Side-chain changes in a minibinder against a Piscibacillus acyl-CoA thioester hydrolase

The site on this acyl-CoA thioester hydrolase from Piscibacillus posed a mixed chemical problem. It presented a strand edge with backbone groups available for hydrogen bonding, an adjoining hydrophobic patch, and a rim of polar and charged side chains. A binder had to cover the nonpolar surface while compensating the polar groups for any water it displaced.

Target sequence: MMIPLDFSIQVKEEWVDYNQHMNDAVYAKVFSQAGYEMMLGLGISREKLEQHEYTYFTLETHLCYLKEALLGEVLHLEWQLIDYDSKRLHVFLKMMNANGEPIATSEQMIIGVDSRTRKSAPFPEEFLSLIEQAWSEHQHMIKPEQVGKVIGIKRQK

Starting minibinder, 65 residues: SPKPTYRVRLYFLDGGRYRAEVRSDAPPAEVERLADKLNEILERLKGEDALAEVFDYLREFEARQ

The two are predicted to dock like this:
């Protein structure tokens, strides 16, 4: 899909602490919703997953918190396919405020699973074709600098 | 080729509902027509059904540009 599309959500009262700051666990909840919307945008619906007796799980998430989010703020979610293989997706999701400033990021590894055996398995051909279509658009995008970073204290030499 | 550019934003609302906003350098009537069509879908459907139909419509819209 060449038309840029993003998703937005407003910070709710039940999401904030005493200081009206969005709780750190809620960032993960919002990214989970965005991940669901990403899969639908690829064309991988729950109905199609059930038809193929297939599902997916998030194996890893690396969350970075860059700025706080306050009650009533509108957050914008974007995603980028970084890489894939026969059974895995490497994706990067970005959360931005109304000023377009990044406030958090979620780098994820997602794996496909056969629902009957509960073991990892290659994407059904229909899903692989949809992923390849997204890759044709995303492979030329600049990778975010945060991709592949690890937690650690950088020490000056 | 100076084709109009479009950007779509889907606002997640409670109850599995979405609302669409369209931004573009296309003539305002064309922008409004696209936004109205997307929001017709989003008023009629919710959750996964709504998103699936919006994505299908946008793919067809892109193909005609």
């Amino acid at each position: 899909m060449m038309i840029p599309l993003d998703f937005s959500i407003q910070v709710k009262e039940e999401w904030v602490d005493y200081n009206q700051h969005m709780n750190d666990a809620v960032y993960a909840k919002v990214f989970s919703q965005a991940g669901y919307e990403m899969m639908l945008g690829l064309g991988i619906s729950r109905e199609k997953l059930e038809q193929h007796e297939y599902t997916y799980f998030t194996l890893e998430t690396h969350l970075c918190y860059l700025k706080e989010a306050l009650l009533g703020e509108v957050l914008h979610l974007e995603w980028q396919l970084i890489d894939y293989d026969s059974k895995r997706l490497h994706v990067f999701l970005k959360m931005m405020n109304a000023n377009g400033e990044p406030i958090a990021t979620s780098e994820q590894m997602i794996i496909g699973v056969d629902s009957r055996t509960r073991k990892s398995a290659p994407f059904p051909e229909e899903f692989l074709s949809l992923i390849e279509q997204a890759w044709s658009e995303h492979q030329h995008m600049i990778k975010p600098e945060q991709v592949g970073k690890v937690i650690g204290i950088k020490r000056q030499k | 080729s100076p084709k109009p550019t479009y950007r779509v934003r889907l606002y997640f609302l409670d109850g599995g509902r979405y609302r669409a906003e369209v931004r573009s350098d296309a003539p305002p009537a064309e922008v409004e027509r696209l936004a109205d069509k997307l929001n017709e879908i989003l008023e009629r459907l919710k959750g996964e059904d709504a998103l699936a139909e919006v994505f299908d419509y946008l793919r067809e819209f892109e193909a005609r540009q």

All structures and binding outcomes described here were computed predictions, and none was measured experimentally.

In the starting model, the binder's first strand paired with the target backbone at Pro4, Asp6 and Ser8. Its second helix lay across target Leu5, Phe7 and Leu40 and reached the target's N-terminus. Each step changed the parent sequence, meaning the best binder design up to that point.

Step 1. Glu21→Ala removed a carboxylate from the binder's second strand, where it had made no lasting contact with the target. The predicted grip of the variant loosened sharply, and no reliable bound arrangement emerged. The interface contacts did not explain this result, although an effect on the binder's own fold was possible.

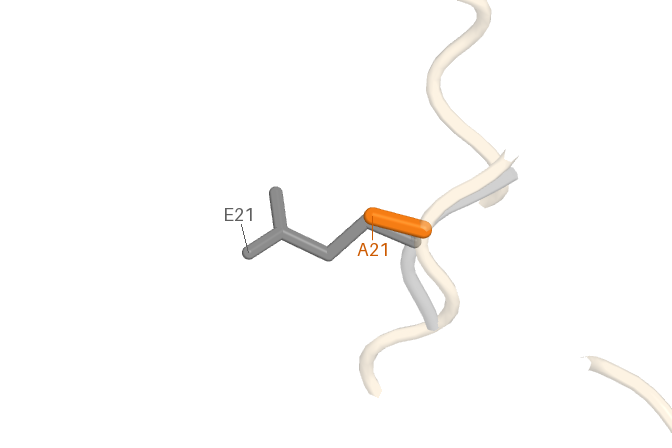
Glu21→Ala, with no target residue near enough to draw; close-ups show the old side chain in gray, the new one in orange and target residues in blue. The close-ups each come from a single predicted structure, whose polar contacts are dashed; the text follows the consensus of the predictions, so the two can differ.

Step 2. Leu58→Ile/Arg59→Met altered the second helix, where Leu58 had rested against target Met1 and Arg59 had grazed target Gly41 and Gly43. In summary, the pair was a large predicted setback. The variant could not be placed on the target with confidence. A β-branched residue in the helix or the loss of a positive charge might have been responsible, but the two changes were not tested separately.

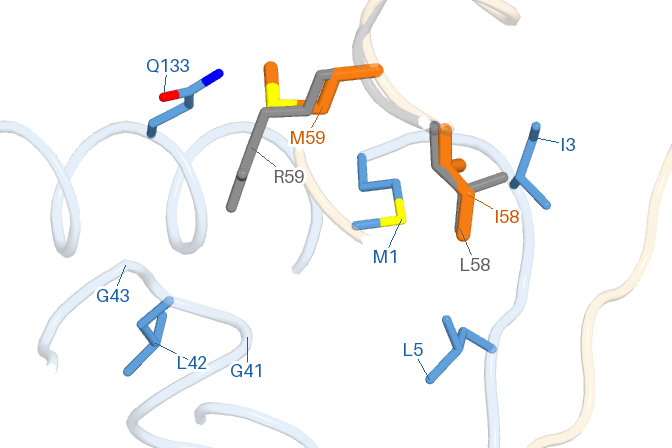
Leu58→Ile/Arg59→Met, overlaid on the parent pose near target Met1, Ile3, Leu5, Gly41 and Gly43.

Step 3. Tyr18→Phe/Glu48→Ile removed two polar groups. Tyr18, on the second strand, had touched target Phe7 and Glu37 and hydrogen-bonded to Gln33 and Glu37. Glu48, in the second helix, had contacted target Leu40, Ser45 and Arg46, with a hydrogen bond to the Arg46 backbone. The predicted call was greatly reduced binding. The modelled complex was too uncertain to yield contacts. Lost hydrogen bonding was a plausible cause, at either position or both.

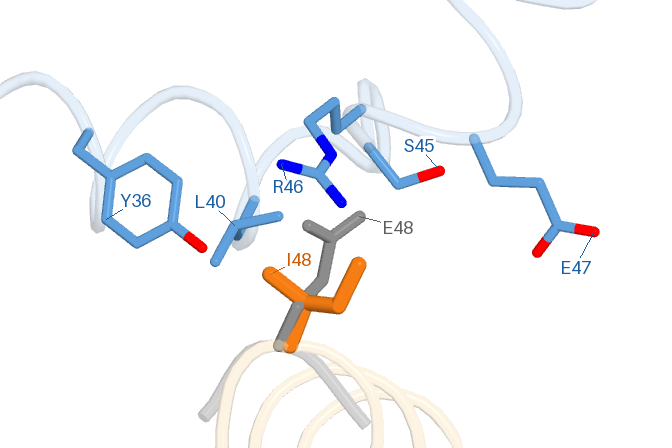
Glu48→Ile, overlaid on the parent pose beside target Tyr36, Leu40, Ser45, Arg46 and Glu47.

Step 4. Tyr11→His/Glu43→Arg changed a first-strand residue that had lain against target Ser8 and Val74, along with a first-helix residue that had no regular target partner. The variant was a keeper, predicted to bind far better, and became the parent sequence. His11 formed a hydrogen bond to target Ser8, while Arg43 made no persistent contact. The smaller, polar ring may have suited the serine hydroxyl, but the charge reversal could have acted indirectly, so neither change could be credited alone.

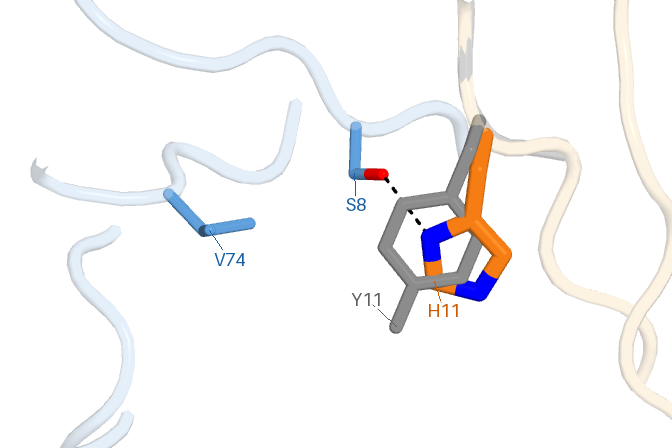
Tyr11→His with target Ser8 and Val74.

Step 5. Glu48→Pro replaced a residue that, in the new parent, touched target Leu40, hydrogen-bonded to target Tyr36 and the Arg46 backbone, and formed a salt bridge with Arg46. The change was notable because it severely impaired predicted binding. Pro48 merely rested against target Tyr36. The likely cost was the loss of the polar network, perhaps compounded by the restriction that proline places on the backbone.

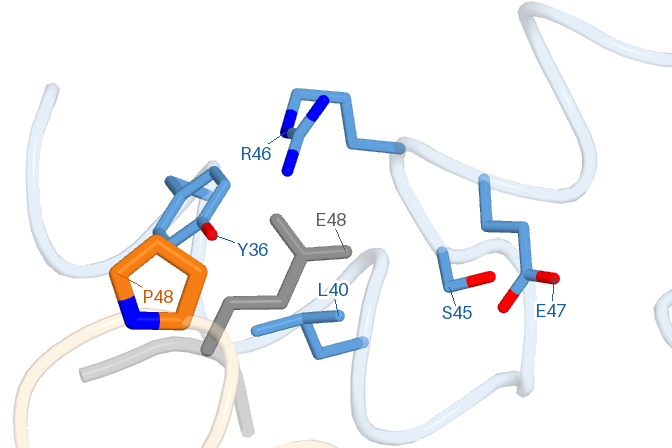
Glu48→Pro with target Tyr36, Leu40, Ser45, Arg46 and Glu47.

Step 6. Leu51→Phe enlarged a second-helix side chain that had nestled against target Phe7 and Leu40. In short, binding was predicted to be much worse. Phe51 kept target Leu40 but met Glu37 in place of Phe7, and binder Phe55 lost target Leu5 while gaining Gly43. The rigid ring was probably too bulky for this space and shifted the helix on the hydrophobic patch.

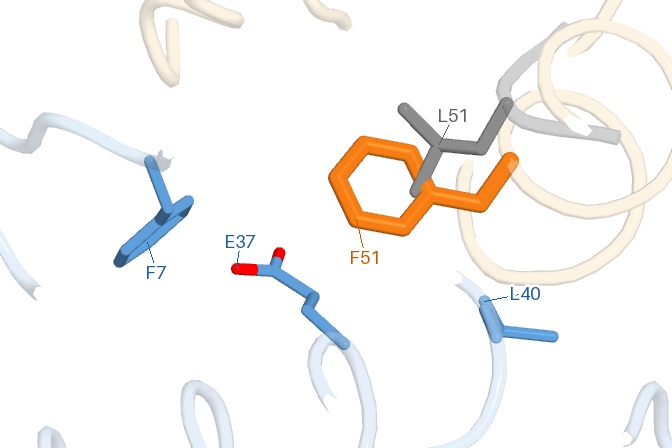
Leu51→Phe with target Phe7, Glu37 and Leu40.

Step 7. Leu10→Glu introduced a charge into the first strand, where leucine had covered target Leu5 and Phe7 while its backbone paired with Asp6 and Ser8. The modelled grip loosened greatly, leaving no dependable binding geometry. Glutamate could in principle make the same backbone bonds, so the likelier problem was burying a carboxylate against nonpolar side chains.

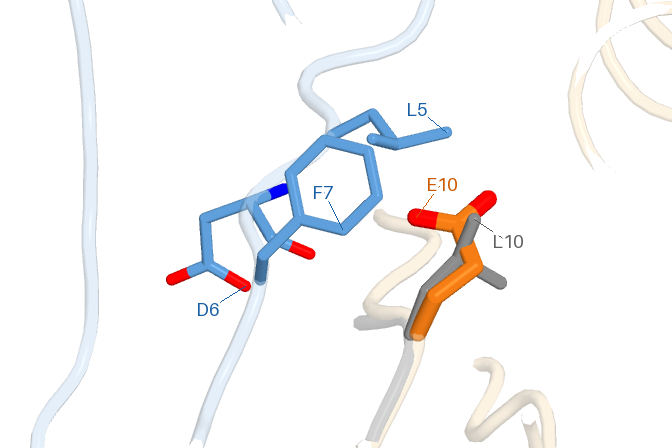
Leu10→Glu, overlaid on the parent pose beside target Leu5, Asp6 and Phe7.

Step 8. Phe55→Trp/Glu62→Asp changed two second-helix residues. Phe55 had contacted target Met1, Leu5, Phe7, Leu40 and Gly41, and Glu62 had lain along target Met1 to Ile3, bonding to the backbone of Met2 and Ile3. The computed result amounted to a setback. Trp55 touched target Met2, Leu40 and Gly41, Asp62 retained only its packing against Ile3, and binder Leu58 moved from target Met1 to Leu5. The larger ring may have fitted poorly, although a contribution from the shorter acid could not be excluded.

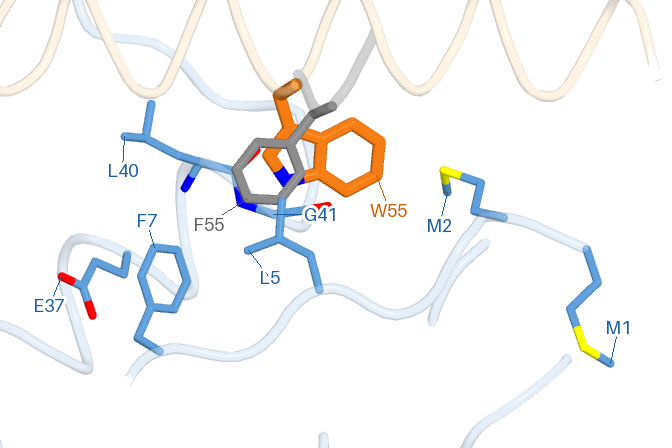
Phe55→Trp with target Met1, Met2, Leu5, Phe7, Leu40 and Gly41.

Step 9. Tyr18→Leu removed both the ring that lay against target Phe7 and the hydroxyl that bonded to target Gln33 and Glu37. The prediction called for a large reduction in binding. Leu18 made no sustained target contact. Binder Phe12 and Arg59 picked up target Phe7 and Met1, respectively, but binder Asp14 lost its salt bridge to target Lys12. Leucine apparently lacked the reach and polar tip suited to this boundary between nonpolar and polar surface.

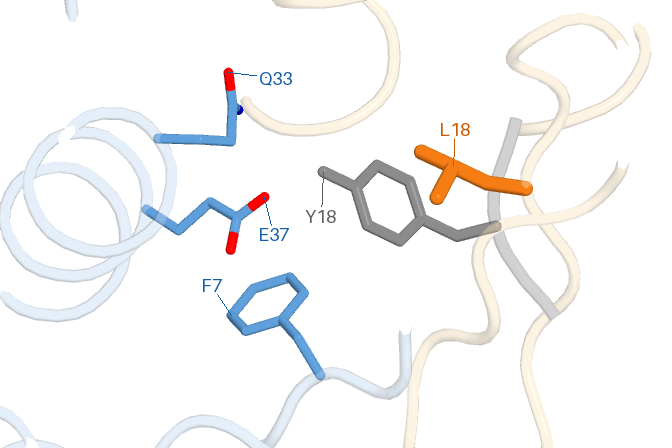
Tyr18→Leu with target Phe7, Gln33 and Glu37.

Step 10. Phe55→Asn put a small amide in place of the ring that spanned target Met1, Leu5, Phe7, Leu40 and Gly41. The variant was dropped, with far worse predicted binding. Asn55 reached only target Leu40. Binder Leu51 exchanged target Phe7 for Glu37, and binder Leu58 lost target Met1. A small polar residue probably left the patch underfilled and unsettled the neighbouring side chains.

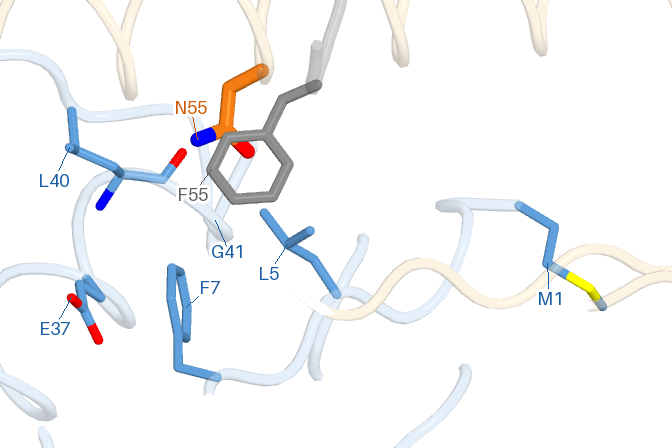
Phe55→Asn with target Met1, Leu5, Phe7, Leu40 and Gly41.

Step 11. Asp14→Ala removed the first-strand carboxylate that formed a salt bridge with target Lys12. The change merited attention because it impaired predicted binding. Ala14 only brushed the lysine, and no other contact changed, which suggested that this peripheral charge pair made a useful contribution.

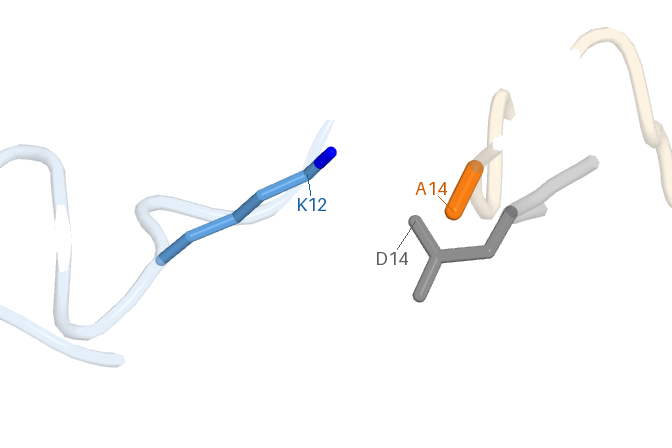
Asp14→Ala with target Lys12.

Step 12. Ala52→Ile added nonpolar bulk at a second-helix position that had no consistent target contact. In brief, better binding was predicted, and the change entered the parent sequence. Ile52 made glancing contact with target Leu40 and Ser45, while binder Glu48 lost its salt bridge to target Arg46. Isoleucine may have extended the edge of the hydrophobic interface, but such light contacts explained the gain only in part.

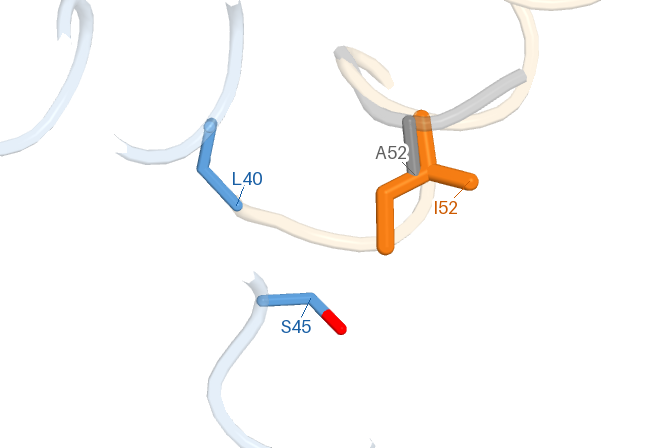
Ala52→Ile with target Leu40 and Ser45.

Step 13. Tyr18→Arg placed a flexible cation where tyrosine had engaged target Phe7, Gln33 and Glu37. The computed grip on the target loosened drastically, and no trustworthy complex was obtained. Although arginine could in principle pair with target Glu37, it probably could not reproduce the combination of an aromatic ring and a precisely placed hydroxyl.

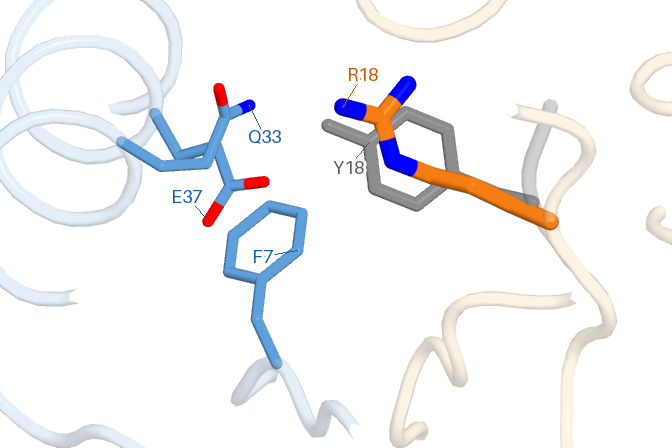
Tyr18→Arg, overlaid on the parent pose beside target Phe7, Gln33 and Glu37.

Step 14. Glu62→Gln neutralised the side chain that touched target Met2 and Ile3 and hydrogen-bonded to their backbone. Overall, it was predicted to be a roughly neutral change, and the parent sequence was retained. Gln62 kept only the packing against target Ile3. The lost hydrogen bonds therefore seemed to contribute little, perhaps because chain ends tend to be mobile and well hydrated.

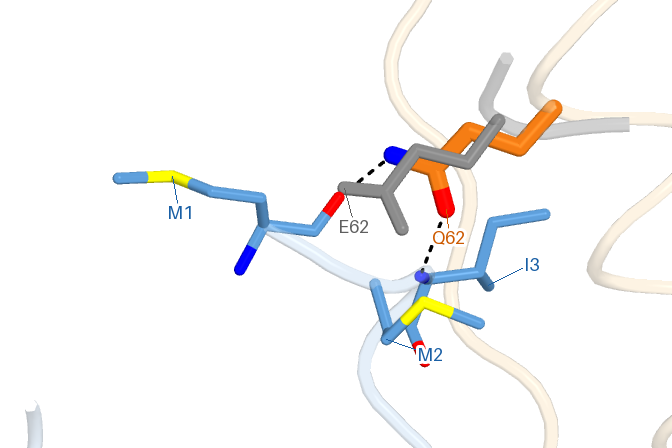
Glu62→Gln with target Met1, Met2 and Ile3.

Step 15. Arg9→Ala/Phe55→Tyr altered both the first strand and the second helix. Arg9 had contacted target Asp6, Ser8 and His76, forming a salt bridge with Asp6, and Phe55 had covered target Leu5, Phe7, Leu40 and Gly41. The predicted verdict was much weaker binding. Ala9 scarcely reached target Asp6, Tyr55 lost target Phe7, and binder Glu48 lost target Ser45. The missing salt bridge, a hydroxyl in nonpolar surroundings, or both could have accounted for the decline.

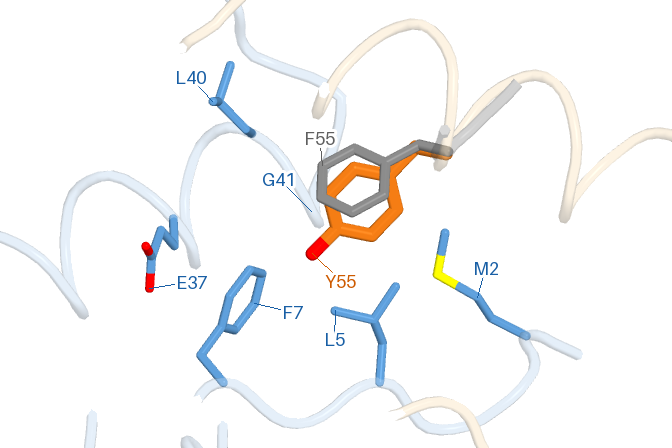
Phe55→Tyr with target Leu5, Phe7, Glu37, Leu40 and Gly41.

Step 16. Phe12→Arg replaced a first-strand residue whose ring leaned on target Ile9 and whose backbone paired with target Ser8. This variant was kept as the parent sequence, since it was predicted to bind better. Arg12 preserved both interactions, reached target Gln33 and formed a salt bridge with target Glu37. Binder Arg59 gained a hydrogen bond to the target Gly41 backbone, while binder Tyr18 stopped packing against Glu37 but still hydrogen-bonded to it. Arginine likely suited the position because its aliphatic stem could cover Ile9 while its charged tip met the acid.

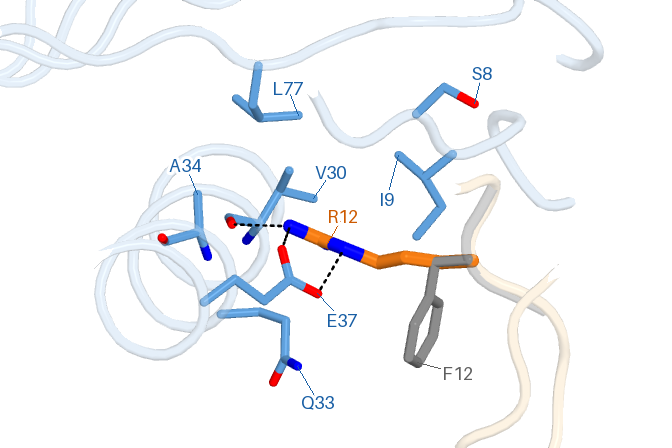
Phe12→Arg with target Ser8, Ile9, Gln33 and Glu37.

Step 17. Lys3→Pro/Arg12→Trp changed a loop residue with no stable target contact, together with the arginine that engaged target Ser8, Ile9, Gln33 and Glu37. The pair was of interest because it weakened predicted binding. Pro3 likewise had no regular partner, and Trp12 kept target Ser8 and Ile9 but lost Gln33 and Glu37. Binder Arg7 lost target Pro4 and binder Arg59 lost its bond to target Gly41, although binder Glu62 gained one to the target Met1 backbone. Loss of the salt bridge was a reasonable explanation, consistent with step 16, but an effect of the proline remained possible.

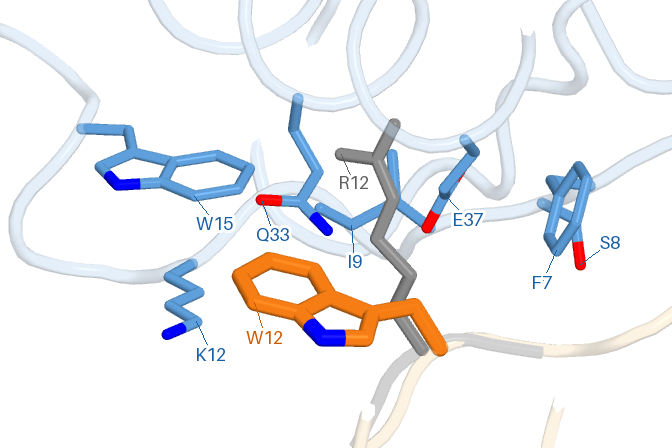
Arg12→Trp with target Ser8, Ile9, Lys12, Trp15, Gln33 and Glu37.

The best design overall came from step 16 and carried Tyr11→His/Phe12→Arg/Glu43→Arg/Ala52→Ile. It was predicted to bind far better than the starting design, and its interface was modelled with confidence.

Final sequence: SPKPTYRVRLHRLDGGRYRAEVRSDAPPAEVERLADKLNEILRRLKGEDALIEVFDYLREFEARQ

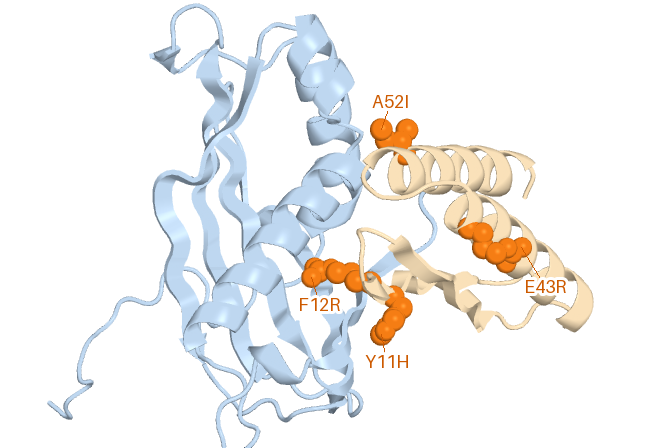
The whole final complex, with the target in pale blue, the binder in pale orange and the side chains that differ from the start as orange spheres.

Taken together, the predictions favored a binder whose positions 8, 10 and 12 paired with the target's strand backbone, and whose Leu10, Leu51 and Phe55 covered target Leu5, Phe7 and Leu40. This core appeared to need nonpolar side chains of closely matched size. A negative charge at 10, an aromatic ring at 51 and a small amide at 55 were each strongly disfavored. Tryptophan and tyrosine at 55 also appeared in poorer variants, though only alongside other changes. Extra nonpolar bulk was favored at the margin, as isoleucine at 52.

Around the core, the predictions favored matched polar partners: binder Tyr18 for target Gln33 and Glu37, binder Arg12 for target Glu37, binder Asp14 for target Lys12, and binder Glu48 for target Tyr36 and the Arg46 backbone. Within the binder, His11 and Arg43 were supported only as a pair, the case for Arg9 rested on a double change, and position 62 tolerated glutamine. The predictions argued against leucine or arginine at 18, proline at 48 and alanine at 14. They also argued against alanine at 21, where the absence of a target contact did not make the residue safe to replace.